Student: What is the starting design, and how does it sit on its target?

Tutor: It is a 63-residue helical minibinder against an ArsR family transcriptional regulator from Armatimonadota.

The target, possibly one domain of the full protein, is: MPTHLKRSLEEISCEVYNSDPTRVRRVAKVMPSEETSDEAARQLKAVADPVRLRILYALSKEPLCVCELSVLLNMSMPAVSHHLRILLSAGLLKVRKEGKFACYHLRDSHFARTMLQPILRSLSQKEEA

The starting binder is: MTKKERRQIKGLIAQWINMGGSQEALEELKKLGKTEEILEIAKEFKEYFPKEFEEFERLMKEQ

Folding the sequences together gives this model.
């Protein structure tokens, strides 16, 4: 066991408190990996932008090309393309040529179903009933 | 050049940028025979995509 890790574990054991070491072990068993946490954070960072949320919301309704998003959002095509690049790189979109121009689609993924869709639902103008 | 043509050209440039250098978009742009006008329009993308603009310029000037 690396020396810095061993020392860190000893620092968790607090002399002032009667801590339950089995509680730490129970939580440790179900902790996500660092890789899982890093991937989720990357995807959340790509979503955490007002323009990109509006793009994602629009694409949740219909596939759209850069020109259509440019009109919808009242933004230049280069600016829209910049945000689309960020979303594509995060694995949140896919692009397919549909006729003359490419259309962007939300990618179906575990993140999309469990994290993104609830966020997009919170943006909807739906009644509280 | 019409406003409709300019919009279509911008859409193809954006497609080339975000589809990793789409050969189809590049070839459609070359078929228009308006390389200098297309490069002028492409300058609008240079601020966001400087490396892609340089590559695009090089490719548009090739046979």
């Amino acid at each position: 066991m690396p020396t810095h890790l061993k020392r860190s574990l000893e620092e968790i054991s607090c002399e002032v408190y009667n801590s339950d070491p089995t509680r730490v072990r129970r939580v440790a068993k179900v902790m996500p990996s660092e890789e899982t946490s890093d991937e989720a954070a990357r995807q959340l960072k790509a979503v955490a932008d007002p323009v990109r949320l509006r793009i994602l919301y629009a694409l949740s309704k219909e596939p759209l090309c850069v020109c259509e998003l440019s009109v919808l959002l009242n933004m230049s095509m280069p600016a829209v393309s910049h945000h689309l690049r960020i979303l594509l790189s995060a694995g949140l979109l896919k692009v397919r040529k549909e006729g003359k121009f490419a259309c962007y689609h939300l990618r179906d993924s575990h993140f999309a179903r469990t994290m993104l869709q609830p966020i997009l639902r919170s943006l909807s103008q739906k009644e509280e009933a | 050049m019409t406003k409709k043509e300019r919009r279509q050209i911008k859409g193809l440039i954006a497609q080339w940028i975000n589809m990793g250098g789409s050969q189809e978009a590049l070839e459609e742009l070359k078929k228009l025979g308006k390389t200098e006008e297309i490069l002028e329009i492409a300058k609008e993308f240079k601020e966001y995509f400087p490396k892609e603009f340089e590559e695009f310029e090089r490719l548009m000037k090739e046979q």

All structures and effects on binding here are computed by a model, not measured. The binder's first helix lies across the target, with R7 and K10 against target M77, Q8 and L12 against F101, and A14 against V66. Further along, binder Q15, I17 and N18 form hydrogen bonds. Binder F45, Y48 and F49 cover the target's helical stretch from M77 to R85, and binder E52 forms a salt bridge with R85.

Student: What happens with L12A and F49S together?

Tutor: The mutant ranks far worse. Binder L12 rests against target F101, and F49, in a loop, covers S81, H82 and R85. With both shortened, the model finds no reliable placement for the binder. Lost nonpolar surface is a plausible cause, but this pair cannot apportion the blame. The starting design remains the template, the best design so far, on which each mutant is built.

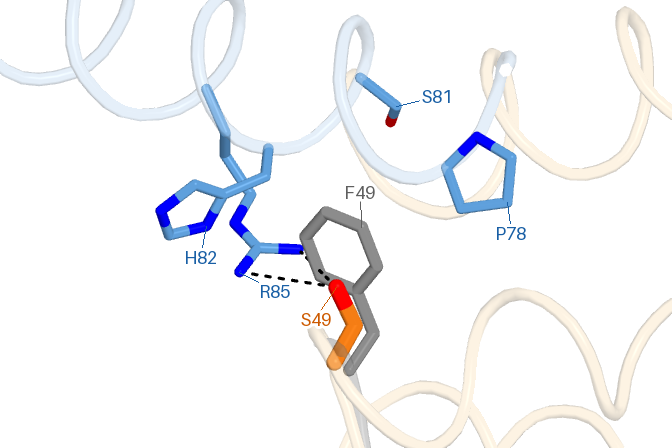
F49S is shown near target P78, S81, H82 and R85, with the old side chain gray, the new one orange and target residues blue. Only one of the repeated predictions is pictured each time, with dashes for its possible hydrogen bonds; only those that persist from model to model count as bonds in the text.

Student: What about E24R?

Tutor: Predicted binding is reduced. In the binder's second helix, E24 only grazes target K97. Arginine makes contact with that lysine but puts two positive charges close together, and binder N18 loses its hydrogen bonds to the S81 backbone and R85. Repulsion may be nudging the binder out of place, and the template keeps E24.

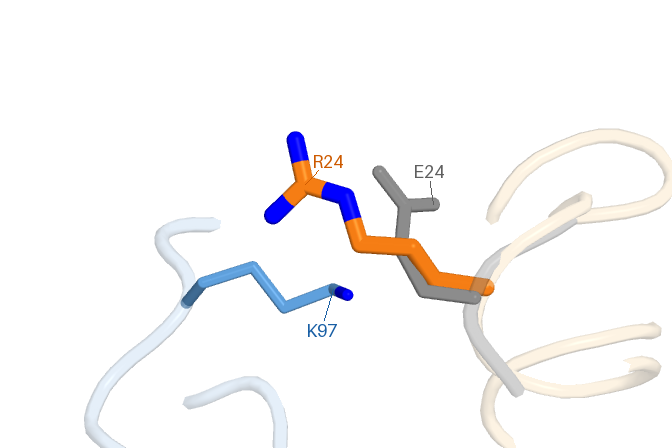
E24R is shown with target K97.

Student: And K10L?

Tutor: Computed binding goes up, and this mutant becomes the template. Both lysine and leucine at this first-helix position lean against target M77, while the contact between binder Q8 and target F101 disappears. No new contact explains the gain, but an uncharged, greasy side chain is probably a better neighbor for methionine.

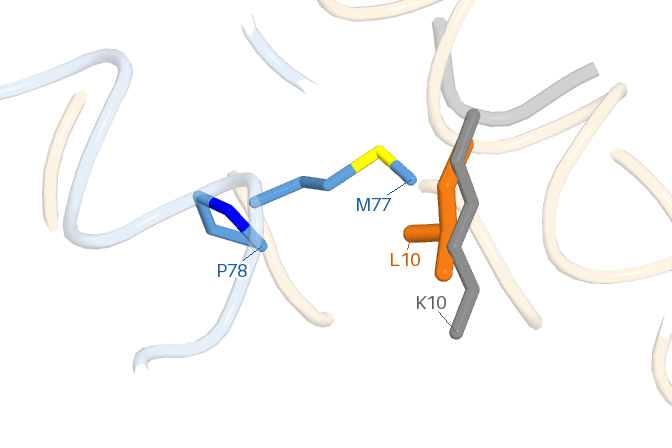
K10L is shown beside target M77 and P78.

Student: How does F49Y fare?

Tutor: It is much less likely to bind, by the model, and is set aside. Phenylalanine fits against target S81, H82 and R85, whereas the tyrosine mutant has no dependable docked arrangement. The only addition is a hydroxyl, so I infer that the site lacks either room or a hydrogen-bonding partner for it.

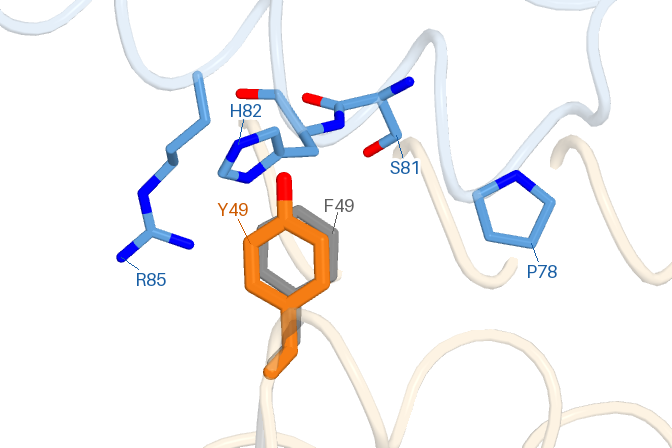
F49Y is shown with target P78, S81, H82 and R85.

Student: What about F49L at the same position?

Tutor: That is predicted to be strongly deleterious, so F49 stays. Leucine is still hydrophobic, but the model cannot settle on a complex, and there are no new contacts to inspect. Together with tyrosine, it suggests that the surface around target H82 needs the particular size and flat shape of a plain phenyl ring.

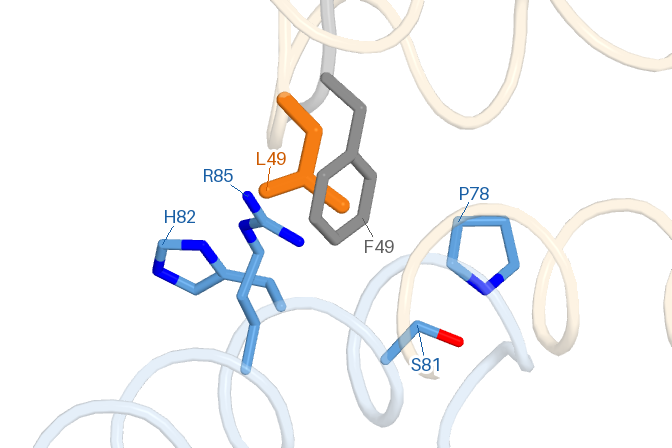
F49L is shown with target P78, S81, H82 and R85.

Student: Suppose A14R is combined with N18Q?

Tutor: Computed binding goes down sharply, and neither is kept. In the template, binder A14 sits against target V66, while N18 touches L88 and hydrogen-bonds to R85, Y104 and the S81 backbone. The mutant's position on the target is uncertain. Arginine could crowd a spot that suits alanine, or glutamine could overreach asparagine's partners; the two effects cannot be separated.

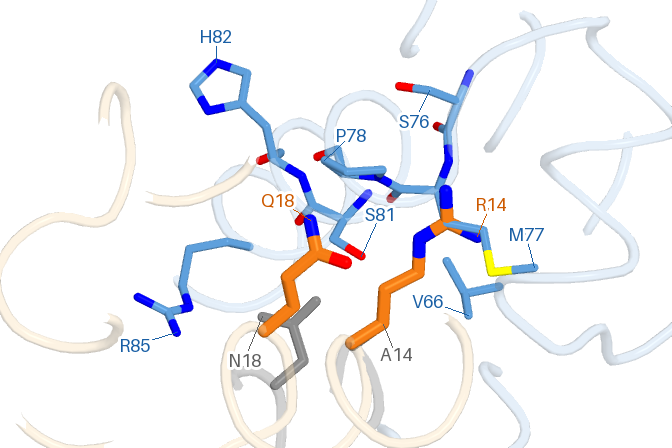
N18Q and A14R are laid onto the earlier design's pose, near target V66, S76, M77, P78, S81, H82 and R85.

Student: What does E52S do?

Tutor: It ranks worse. Glutamate in the binder's fourth helix forms a salt bridge with target R85, which the short, neutral serine hardly reaches. The backbone hydrogen bond from binder I17 to R85 also goes, although Q8 regains contact with F101. The negative charge seems to help hold R85 in place, and E52 is retained.

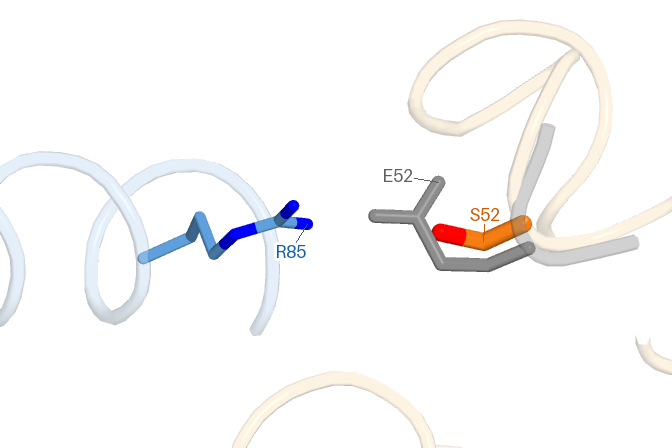
E52S is shown with target R85.

Student: How about N18E with Y48R?

Tutor: Predicted binding is greatly reduced, so the template stands. Binder N18 has its hydrogen bonds around target S81, R85 and Y104, and Y48, in the third helix, lies over P78, A79 and H82. With both charged, no convincing complex emerges. Glutamate cannot donate a hydrogen bond as asparagine does, and arginine gives up an aromatic ring, so either could be responsible.

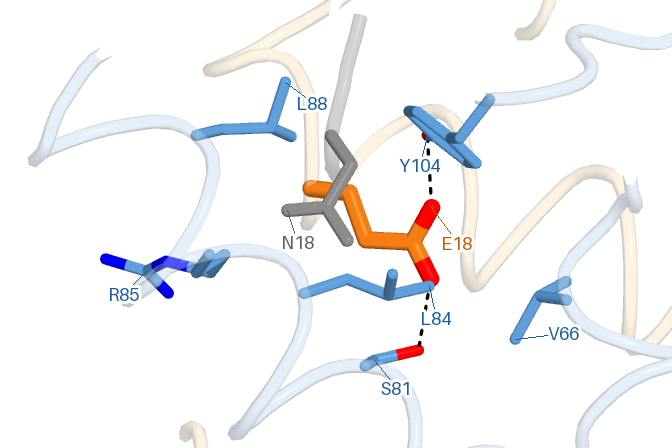
N18E is shown among target V66, S81, L84, R85, L88 and Y104.

Student: And Q63N?

Tutor: It is predicted to be neutral. This is the binder's last residue, and neither amide makes a lasting contact with the target, so shortening it presumably matters little. The template keeps Q63.

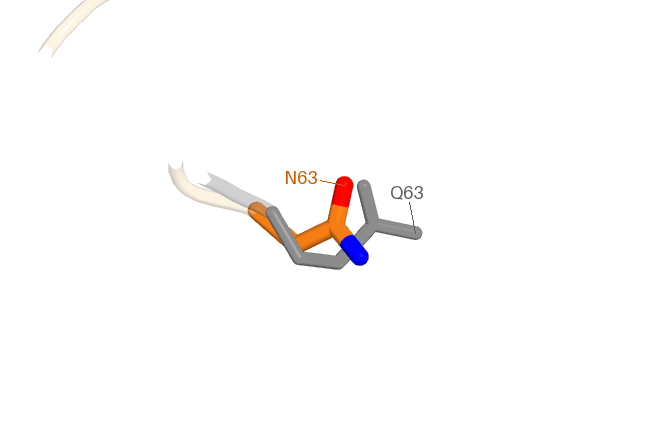
Q63N is shown, with no target residue close enough to be drawn.

Student: What happens with L10I?

Tutor: The mutant ranks far worse and is dropped. Leucine lies against target M77, but with isoleucine the model loses confidence in how the chains meet. Isoleucine branches right next to the backbone, which changes its reach and suits a helix less well. Since lysine is also tolerated here and lacks that branch, shape appears to matter as well as greasiness.

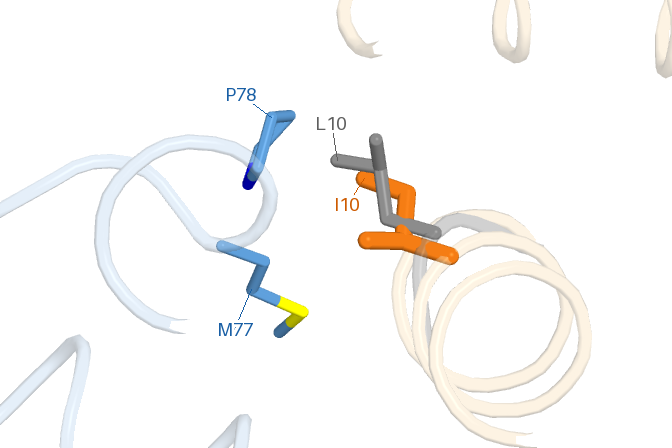
L10I is shown beside target M77 and P78.

Student: What about N18L?

Tutor: Predicted binding is improved, and L18 enters the template. Asparagine's hydrogen bonds to target S81, R85 and Y104 give way to close packing against those same residues, along with L88 and now L84. With two leucines and a tyrosine, this patch is substantially nonpolar. Filling it is apparently worth more than the hydrogen bonds, which come at the cost of stripping water from an amide.

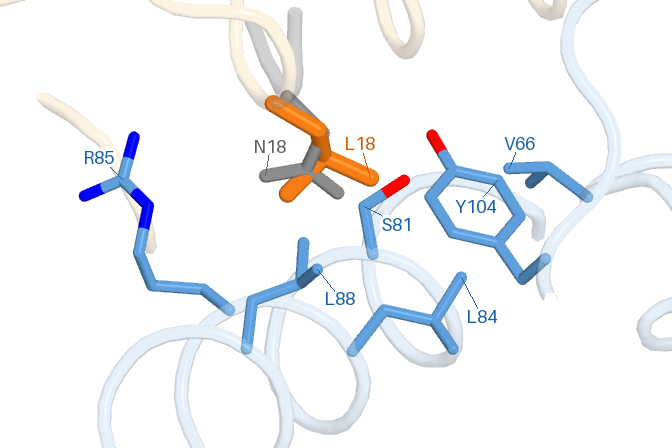
N18L is shown among target V66, S81, L84, R85, L88 and Y104.

Student: How does L12A do alongside L18Q?

Tutor: That pair is predicted to be strongly deleterious and is not carried forward. Binder position 12 has no consistent target contact in either this template or the mutant. Glutamine at 18 hydrogen-bonds to R85 and the S81 backbone and touches Y104, but loses leucine's contacts with L84 and L88. This points toward position 18, though L12A could also affect the binder's own fold.

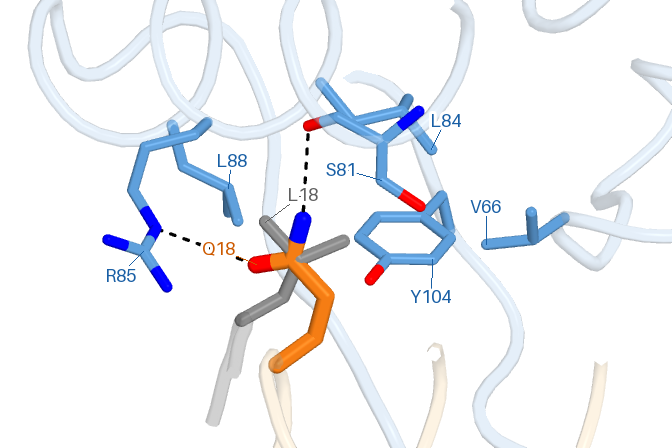
L18Q is shown among target V66, S81, L84, R85, L88 and Y104.

Student: And L18Y by itself?

Tutor: By the model, it is far less likely to bind, so leucine stays. Where L18 nestles among target S81, L84, R85, L88 and Y104, tyrosine leaves the binder without a well-defined position. The likeliest reading is that the pocket is too small for a long, rigid ring with a polar tip.

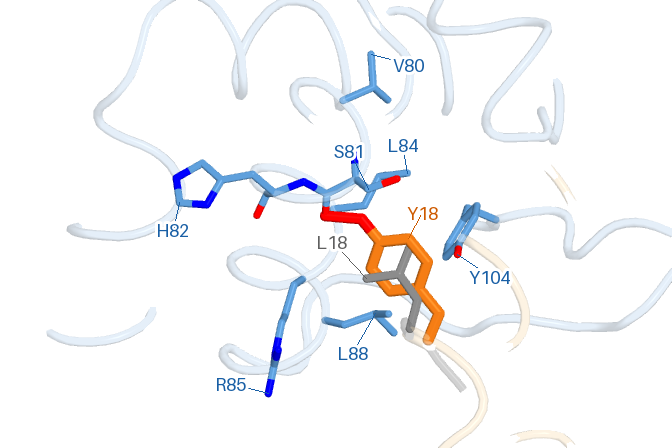
L18Y is shown with target V80, S81, H82, L84, R85, L88 and Y104.

Student: What do G11N and S22D do together?

Tutor: Computed binding goes up greatly, and both join the template. Binder G11 only brushes target M77, whereas asparagine hydrogen-bonds to the C67 backbone and lies against F101. In the loop after the first helix, S22 has no regular partner, whereas aspartate forms a salt bridge with target K97. Binder M19 also gains contact with K97. Both substitutions add plausible interactions, so neither can take the credit alone.

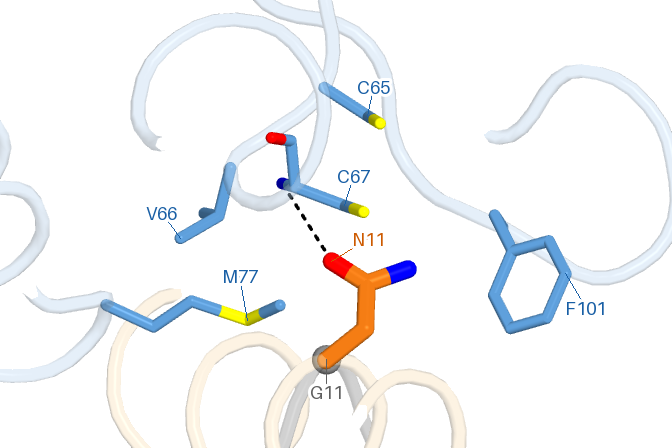
G11N is shown with target C65, V66, C67, M77 and F101.

Student: What about I17D?

Tutor: It ranks far worse and is discarded. Binder I17 hydrogen-bonds to target R85 through its backbone, and aspartate replaces that with a salt bridge. Binder L10 also gains contact with P78, and E52 lies closer against R85. These contacts do not explain the drop. Aspartate is a poor helix former, and losing isoleucine may loosen the binder's own packing.

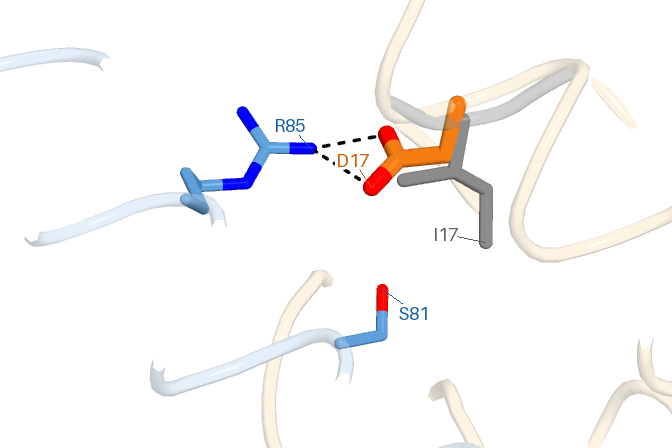
I17D is shown with target S81 and R85.

Student: And I17M?

Tutor: Predicted binding is reduced, though less severely, and I17 stays. With methionine, position 17 has no sustained target contact, and a backbone hydrogen bond to R85 appears at binder Y48 instead. Both replacements lose the original backbone bond, which suggests that isoleucine helps position this end of the helix.

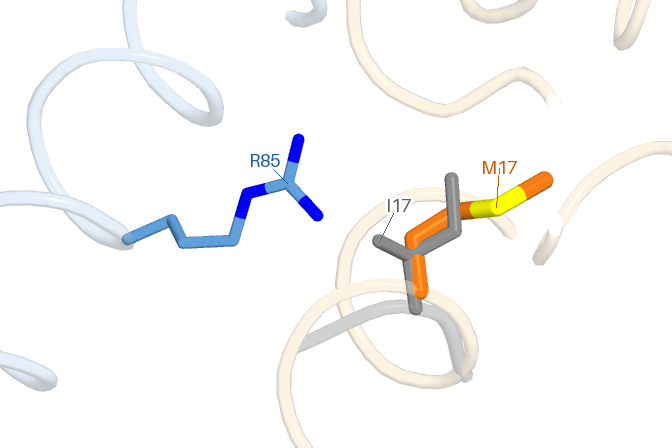
I17M is shown with target R85.

Student: Which design is best overall?

Tutor: The one carrying K10L, G11N, N18L and S22D. It ranks far better than the start, and its interface is predicted with confidence.

Its sequence is: MTKKERRQILNLIAQWILMGGDQEALEELKKLGKTEEILEIAKEFKEYFPKEFEEFERLMKEQ

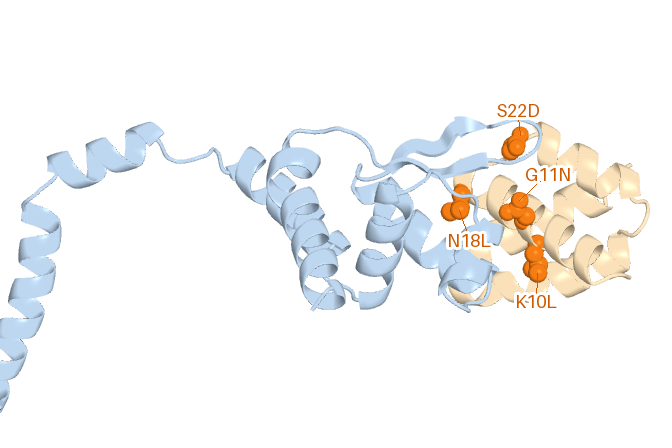
The final complex is shown with the target pale blue, the binder pale orange and the side chains that differ from the start as orange spheres.

Student: So what does this target want from a binder?

Tutor: The predictions favor closely fitted nonpolar side chains: leucine at binder position 10 against target M77, leucine at 18 in the pocket by L84, L88 and Y104, and phenylalanine at 49 against S81, H82 and R85. Isoleucine is preferred at 17, whose backbone meets R85. Binder A14, F45 and Y48 also line the interface, though none is tested alone.

Around these, the model favors acids facing the target's positive charges: E52 at R85, and D22 and E24 at K97, with the untested E28 pairing with K100. N11 and Q15 hydrogen-bond to the target backbone at C67 and A102, although N11 and D22 are supported only as a pair.

The predictions argue against a positive charge at 24, losing the acid at 52, isoleucine at 10, tyrosine at 18, and even conservative swaps at 49. They also caution against trading a well-fitted hydrophobic residue for an extra polar contact, as aspartate at 17 shows.